Biochemist: Which surface of the target does the binder cover? The target is a MaoC-like protein from Actinomycetes, and the design is a 94-residue minibinder.

Target sequence: MKTYANLAEFESATGHELGPTDWVEVGQERINLFADATDDHQWIHVDPLRAKDGPFGGTIAHGLLTLSLLPRFMHELYSVEGVKMAINYGFNKARFITPVAVGAKIRASARVEQVTRVGDAVQATLITTIDIDGATKPAAVVESIVRYVG

Starting binder: MRKMKVVEVETNLFHVEYKGIKYVLVVQQIVYELENGMRLLHVVQYLTLKKDLTKERLKRIAISKFKRAAKRGGFKFTEEDKEMIEKYIDEVEL

In silico complex, binder last:
């Protein structure tokens, strides 16, 4: 966990390397909840019996589930004190590299790519790598944007 | 309907062979930009047989899924958006 004492300190964070977080297990229960929330019940995600006999040897997480954990990972990677609000402003790019099998553990590391002032806000671009325990390639690499109003 | 525009599409293909059968897990990321400059992400993911995979099929599914999602979100899907998706998918290596 990296703590920036205030927004001014965070404005100098370009190039900082953050993390990794602790591991998070992606279990079938979490996948099922995500399927219900998104109305995406494809058998590769929610049908363990069929998926066991499929090409992955079991179910896999939705790619979007992996991304949905970014706020949790970011809260573990760093914090900025003294701000009124942090807004998940969007994504510039996302690459899904390795499917996340049920029961796999994932974690995130990030680099602060750029921090700039945009009007009354400070905008950060972060490049986050989500790794899979025991894998040689990451699950995903994501370039995202956060705005701080403070 | 509110305005948006497609600004980037990336297609990742995961080739898997299991019990002699060749599959491809398709994961497509469509980034679209709102009038206020916010960029949002839509993900299309599905498993198909390698023999059924063509650029035409990649385009058709991506356009269909995204158009439906845009409609549900109250966003106008335009011919320019369709063309942008097709342009990016034309560069995909099967």
């Amino acid at each position: 966990m990296k703590t920036y004492a205030n927004l001014a300190e965070f404005e100098s964070a370009t190039g900082h390397e953050l993390g990794p977080t602790d591991w998070v297990e992606v279990g079938q229960e979490r996948i099922n909840l995500f399927a219900d929330a998104t109305d995406d019940h494809q058998w590769i995600h929610v049908d363990p019996l069929r998926a066991k006999d499929g090409p992955f040897g079991g179910t896999i997480a939705h790619g979007l589930l992996t991304l949905s954990l970014l706020p949790r990972f970011m809260h573990e990677l760093y914090s900025v004190e003294g701000v009124k609000m942090a807004i998940n402003y969007g994504f510039n790019k996302a690459r899904f590299i390795t499917p996340v099998a049920v029961g796999a553990k994932i974690r995130a590391s990030a680099r602060v790519e750029q921090v700039t002032r945009v009007g009354d806000a400070v905008q950060a671009t972060l490049i986050t790598t989500i790794d899979i325990d025991g894998a040689t390639k990451p699950a995903a690499v994501v370039e995202s944007i956060v705005r701080y109003v403070g | 309907m509110r305005k948006m525009k497609v600004v980037e599409v990336e297609t990742n293909l995961f080739h898997v062979e299991y019990k002699g059968i060749k599959y491809v897990l398709v994961v497509q990321q469509i980034v679209y930009e709102l009038e206020n400059g916010m960029r949002l992400l839509h993900v299309v993911q599905y498993l198909t047989l390698k023999k059924d995979l063509t650029k035409e099929r990649l385009k058709r599914i991506a356009i269909s899924k995204f158009k439906r999602a845009a409609k549900r979100g109250g966003f106008k899907f335009t011919e320019e958006d369709k063309e942008m998706i097709e342009k990016y998918i034309d560069e995909v290596e099967l």

Structural biologist: Three binder strands cover the target's strand from Asn88 to Phe96, the loop after it, and neighbouring helices and loops between Asp40 and Leu67. Every structure and outcome here comes from computational prediction, with nothing measured at the bench.

Biochemist: The first mutant changes binder Val27 to Phe and Gly37 to Phe. What happens?

Structural biologist: Val27, on the second strand, rests on target Phe96, while Gly37, on the third, grazes target Tyr89. Predicted affinity decreases sharply from the start. No reliable pose emerges, possibly because there is too little room for the added rings.

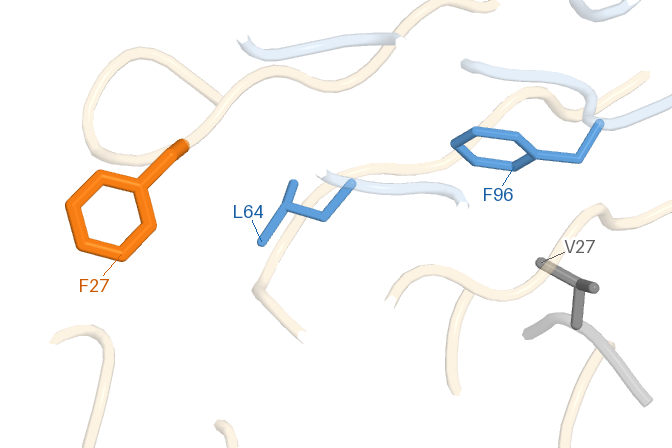
Val27 to Phe, overlaid on the earlier pose near target Leu64 and Phe96, with the old side chain gray, the new orange and the target blue. Throughout, dashed lines are the polar contacts of just the one model drawn; only those that persist from model to model count as bonds in the text.

Biochemist: What about Leu25 to Arg, Arg39 to Phe and Gln45 to Arg?

Structural biologist: Leu25, on the second strand, nestles against target Phe56, Ile60 and Pro99. On the third, Arg39 pairs its backbone with target Phe91, and Gln45 hydrogen-bonds to target Gln42 and Gly63. Predicted affinity decreases greatly, and the binder's placement becomes uncertain. Putting a charge into Leu25's nonpolar surroundings is one plausible cost.

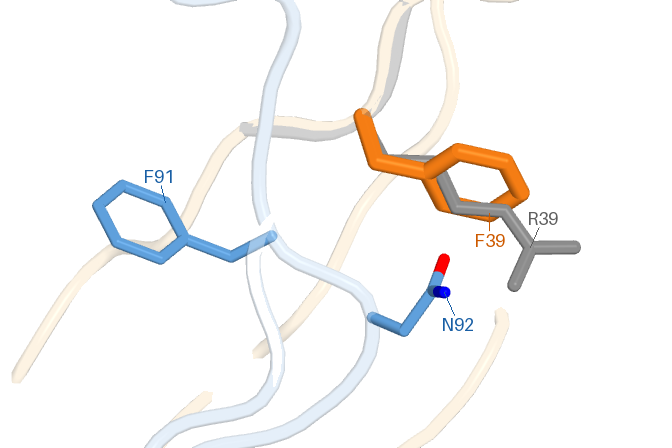
Arg39 to Phe, overlaid on the earlier pose beside target Phe91 and Asn92.

Biochemist: And Phe14 to Tyr, Lys19 to Arg and Leu41 to Tyr?

Structural biologist: Phe14, on the first strand, touches target Phe96, Ile97 and Pro99. Lys19, in a loop, forms a salt bridge with target Asp53, and third-strand Leu41 leans on target Phe91. There is a large decrease in predicted affinity. Without a dependable pose, I can only suggest that the larger, more polar tyrosines fit poorly.

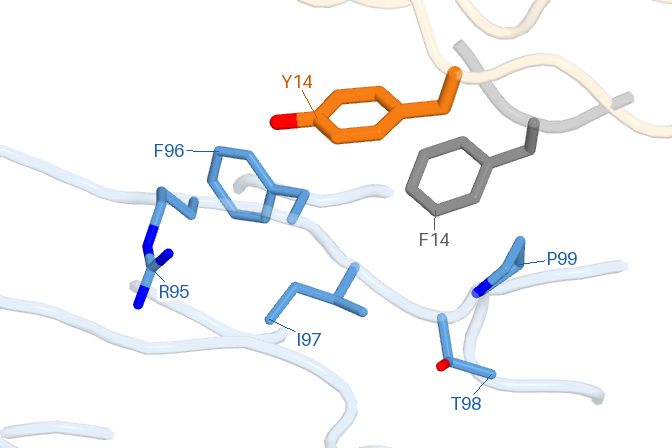
Phe14 to Tyr beside target Arg95 through Pro99.

Biochemist: How do Arg39 to Asn and Leu41 to Val fare?

Structural biologist: Both original residues meet target Phe91, Arg39 through its backbone and Leu41 by packing. Predicted affinity decreases steeply, leaving no trustworthy contacts to inspect. Since mutants carrying valine and tyrosine both suffer, position 41 may prefer leucine's size, though neither substitution comes alone.

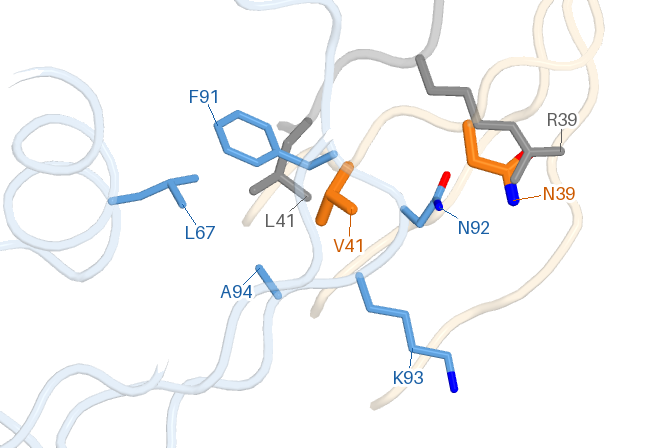
Arg39 to Asn and Leu41 to Val near target Leu67, Phe91 and Ala94.

Biochemist: What follows from Tyr23 to Ile with Val31 to Gln?

Structural biologist: Both lie on the second strand, where Tyr23 covers target Pro55 and Val31 skims target Phe91 and Asn92. This pair decreases predicted affinity substantially, with no clear docking arrangement. Such modest original contacts don't explain so large an effect.

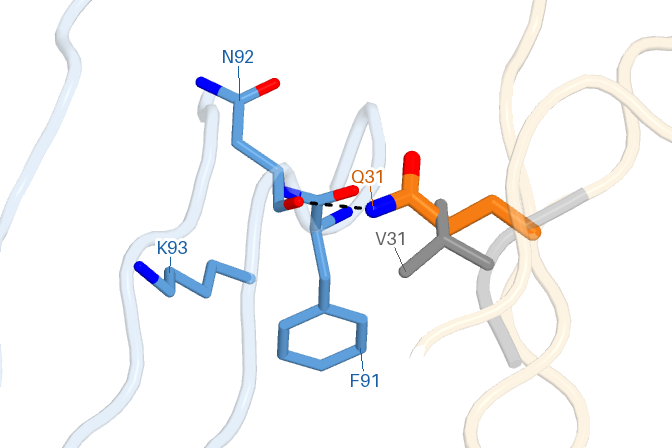
Val31 to Gln beside target Phe91, Asn92 and Lys93.

Biochemist: Suppose we take Glu8 to Phe and Phe14 to Asn.

Structural biologist: Glu8, on the first strand, hardly reaches target Asn92 and Lys93, while Phe14 sits against target Phe96, Ile97 and Pro99. Predicted affinity increases greatly, making this the running best. Phe8 lies against target Lys93, probably using the hydrocarbon part of that side chain. Asn14 only brushes target Phe96 and Ile97, and binder Gln29 stops packing against that phenylalanine. The gain could reflect new packing at position 8, relieved crowding at 14, or both.

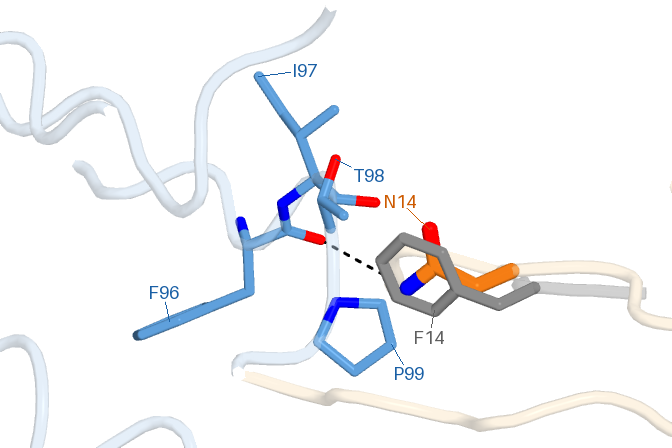
Phe14 to Asn beside target Phe96 through Pro99.

Biochemist: With those carried forward, what do Asn12 to Arg and Leu25 to Met do?

Structural biologist: Asn12, on the first strand, hydrogen-bonds to the backbone of target Phe96, and Leu25 occupies the patch formed by target Phe56, Ile60 and Pro99. Against the new running best, predicted affinity decreases sharply. The binder cannot be placed with confidence. Arginine may be too long for position 12, or flexible methionine may fill the patch less neatly than branched leucine.

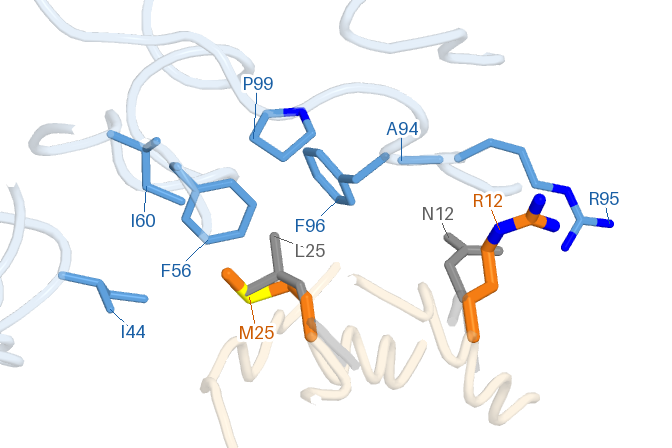
Leu25 to Met and Asn12 to Arg near target Phe56, Ile60, Arg95, Phe96 and Pro99.

Biochemist: How about Gln29 to Glu and Arg39 to Lys?

Structural biologist: In the running best, second-strand Gln29 touches target Ala94 and hydrogen-bonds to its backbone. Arg39 pairs backbones with target Tyr89 and hydrogen-bonds to target Asn92. The result is a large decrease in predicted affinity. Glu29 makes only glancing contact with target Ala94 through Phe96, as does Lys39 with target Phe91. Losing those hydrogen bonds may loosen the binder along the target's strand, even though lysine keeps arginine's charge.

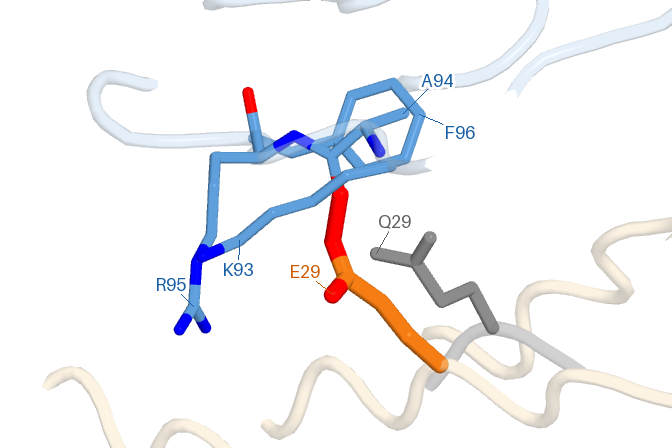
Gln29 to Glu beside target Lys93 through Phe96.

Biochemist: What happens with Phe8 to Tyr, Gln45 to Ser and Leu47 to Ile?

Structural biologist: Phe8 rests on target Lys93, and Gln45 bonds to target Gln42 and Gly63. Leu47, on the third strand, sits among target Trp43, Ile44, Pro55 and Phe56. Predicted affinity decreases greatly, and the pose is unreliable. Serine is probably too short to reach target Gly63, and isoleucine, branching closer to the backbone, may not match leucine's site.

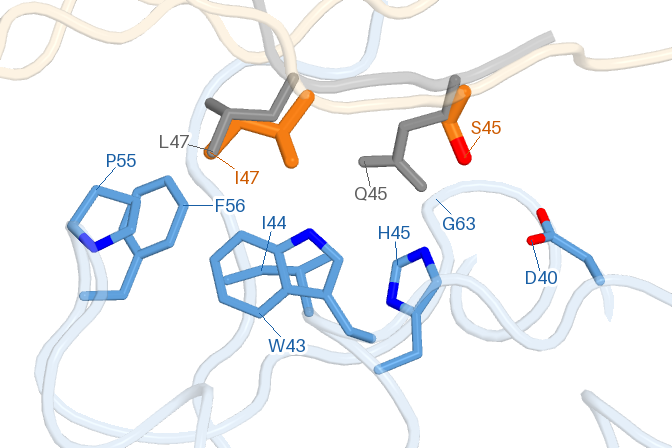
Leu47 to Ile and Gln45 to Ser near target Trp43, Ile44, Pro55, Phe56 and Gly63.

Biochemist: And Met38 to Asp together with Gln45 to Glu?

Structural biologist: Met38, on the third strand, lies against target Tyr89. Gln45 bonds through its own backbone to target Gln42 and through its side chain to the backbone of target Gly63. Predicted affinity decreases steeply. Glu45 keeps both bonds, adds one to target His45 and touches target His62, though it sits near the like charge of target Asp40. Asp38 scarcely meets target Tyr89, and binder Arg39 loses its bonds to target Tyr89 and Asn92. I suspect the short, charged aspartate unsettles that stretch of strand.

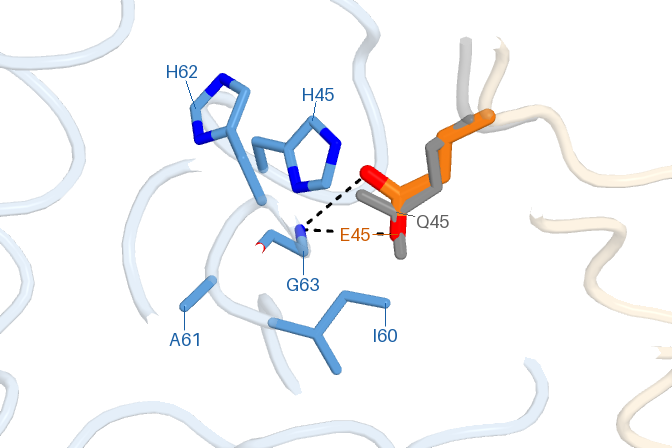
Gln45 to Glu beside target His45 and Ile60 through Gly63.

Biochemist: What if Gln45 to Glu comes with Met38 to Ile?

Structural biologist: The same contacts are involved, Met38 with target Tyr89 and Gln45 with target Gln42 and Gly63. Again there is a large decrease in predicted affinity, this time without a credible pose. If position 38 is responsible, being nonpolar isn't enough, and methionine's reach may matter. These two mutants cannot separate that from an effect of the glutamate.

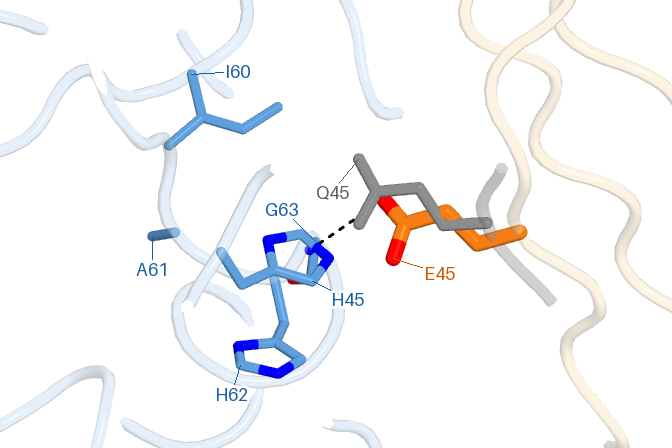
Gln45 to Glu in this mutant, with target His45, His62 and Gly63 nearby.

Biochemist: Where do Leu25 to Tyr and Leu47 to Val leave us?

Structural biologist: Both leucines touch target Phe56, with Leu25 also meeting target Ile60 and Pro99, and Leu47 target Trp43, Ile44 and Pro55. Replacing them decreases predicted affinity greatly, and the new contacts are uncertain. Tyrosine may overfill one site while valine underfills the other.

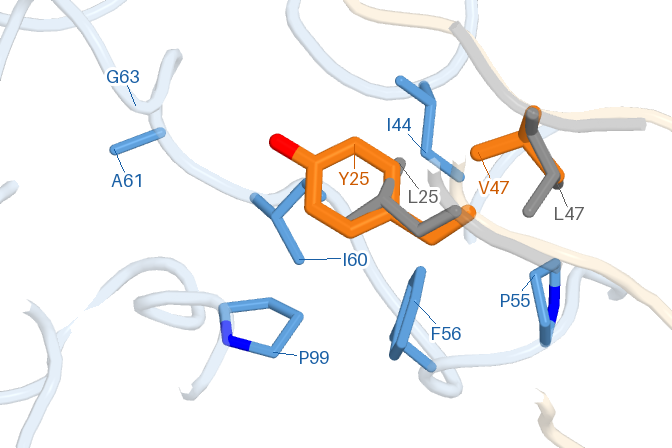
Leu25 to Tyr and Leu47 to Val near target Ile44, Pro55, Phe56, Ile60 and Pro99.

Biochemist: What about Gln29 to Ala with Gln45 to Glu?

Structural biologist: Gln29 touches target Ala94 and bonds to its backbone, while Gln45 bonds to target Gln42 and Gly63. Predicted affinity increases by a wide margin, and this becomes the running best. Ala29 gives up the hydrogen bond but stays against target Ala94. Glu45 keeps glutamine's bonds and again engages target His45 and His62, despite target Asp40 nearby. Elsewhere, binder Glu10 gains packing with target Arg95, and binder Asn12 with target Phe96. The histidine contacts may help, and the small alanine may let the strands settle closer, but neither is isolated. Since glutamate is acceptable here, its two earlier mutants probably suffer from losing Met38.

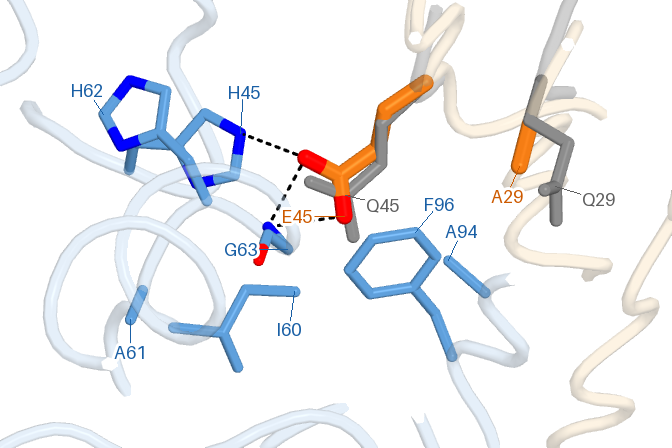
Gln45 to Glu and Gln29 to Ala near target His45, His62, Gly63, Ala94 and Phe96.

Biochemist: Keeping those, what comes of Phe8 to Tyr and Tyr23 to Val?

Structural biologist: Phe8 contacts target Lys93, and Tyr23 target Pro55. Predicted affinity is essentially unchanged, so the running best stays. Both replacements keep those partners, while binder Arg39 gains contact with target Ile145 and binder Leu47 loses target Ile44. Both substituted positions seem to allow some variation. That points to the accompanying substitutions in the earlier mutants with Tyr8 or Ile23, although the backgrounds differ.

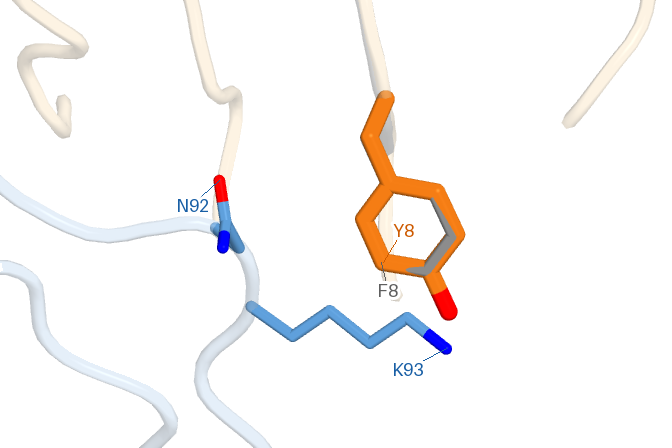
Phe8 to Tyr beside target Asn92 and Lys93.

Biochemist: How do Glu10 to Asp, Asn12 to Gly and Tyr18 to His fare?

Structural biologist: All are on the first strand. Glu10 and Asn12 touch target Arg95, and Asn12 also touches target Phe96 and bonds to its backbone. Tyr18 lies over target Asp53, Gly54 and Pro55, bonding to the aspartate's backbone and side chain. Predicted affinity increases, giving a new running best. Asp10 forms a salt bridge with target Arg95, and His18 retains the packing and the backbone bond. Gly12 only grazes target Phe96, which binder Ala29 now reaches, while binder Val43 loses target Leu64. The salt bridge plausibly outweighs the lost contacts, but the three substitutions cannot be separated.

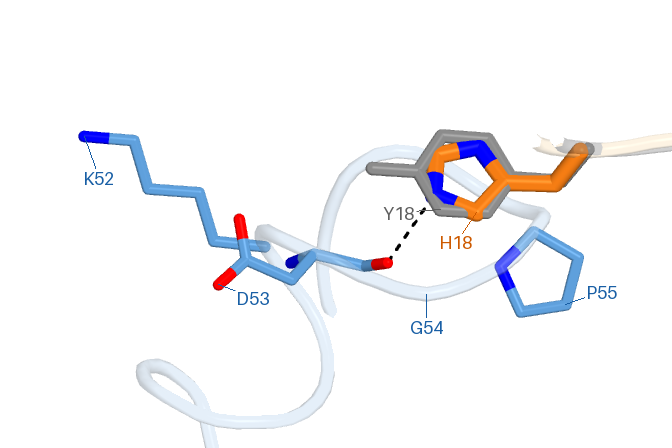
Tyr18 to His beside target Lys52 through Pro55.

Biochemist: From there, what about Leu25 to Met and Leu47 to Pro?

Structural biologist: These leucines still cover the nonpolar surface around target Phe56, from Pro99 on one side to Trp43 on the other. Predicted affinity decreases sharply, with no convincing pose. Proline lacks a backbone amide hydrogen and could distort the third strand, though methionine at 25 also appears in an earlier unfavorable mutant.

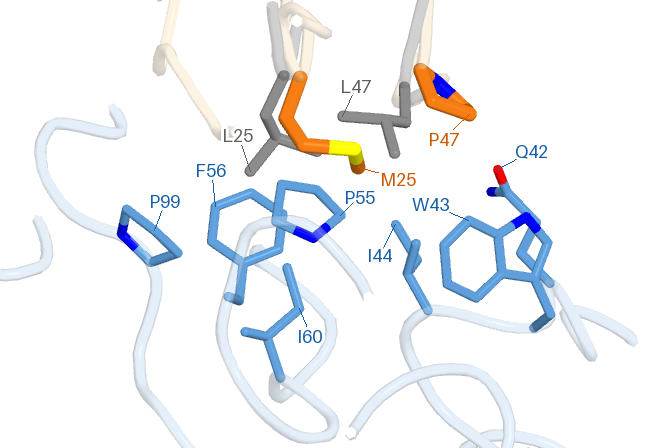
Leu47 to Pro and Leu25 to Met, overlaid on the earlier pose near target Trp43, Ile44, Phe56, Ile60 and Pro99.

Biochemist: And Asn36 to Gln, Arg39 to Met and Tyr46 to Arg?

Structural biologist: Asn36, in a loop, bonds through its backbone to target Tyr89. Arg39 pairs backbones with target Tyr89 and Phe91, bonds to target Asn92 and touches target Ile145. Tyr46, on the third strand, just brushes target Gln42. Predicted affinity decreases. Gln36 and Arg46 keep the old contacts, and Met39 preserves the backbone pairing while lying against target Gly90, Phe91 and Ile145. It loses the hydrogen bond to target Asn92, which is the likeliest cost.

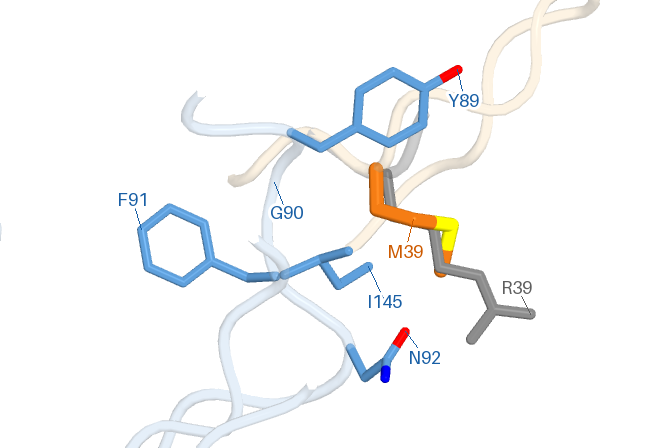
Arg39 to Met beside target Tyr89 through Asn92 and Ile145.

Biochemist: Which design ranks highest overall?

Structural biologist: The one combining Glu8 to Phe, Glu10 to Asp, Asn12 to Gly, Phe14 to Asn, Tyr18 to His, Gln29 to Ala and Gln45 to Glu. Its predicted affinity is far above the start's, and its interface is confidently modelled.

Its sequence is: MRKMKVVFVDTGLNHVEHKGIKYVLVVQAIVYELENGMRLLHVVEYLTLKKDLTKERLKRIAISKFKRAAKRGGFKFTEEDKEMIEKYIDEVEL

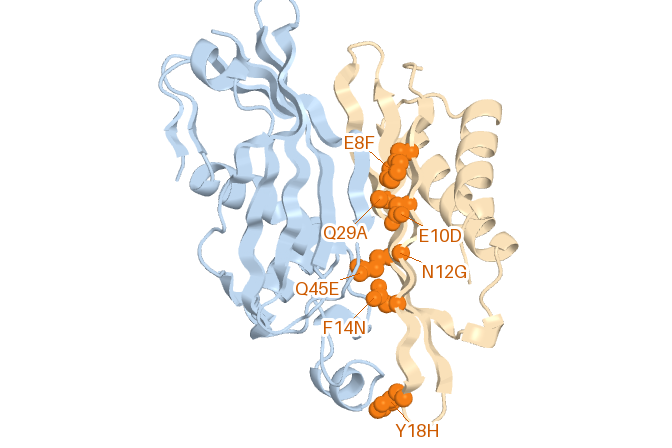
The whole final complex, with the target pale blue, the binder pale orange and side chains that differ from the start as orange spheres.

Biochemist: So what does this target want from a binder?

Structural biologist: The predictions favor a closely fitted nonpolar centre: binder Leu25 and Leu47 around target Phe56, Val27 and Val43 on target Phe96, and Leu41 on target Phe91. Along the target's strand, they favor binder Met38 against target Tyr89, and Arg39 for backbone pairing plus a bond to target Asn92.

Around that centre, the preferred design has a small side chain at 29, glutamate at 45 near target His45 and His62, aspartate at 10 facing target Arg95, and rings at 8 and 18. Its Asn14 bonds to the backbone of target Ile97. Positions 8 and 23 appear to offer some latitude.

Because substitutions always come in groups, the cautions are inferences. The predictions argue against bulk or charge in the nonpolar centre, reshaping its leucines, proline in the third strand, and changes at 38 or 39 that give up contact with the target's strand.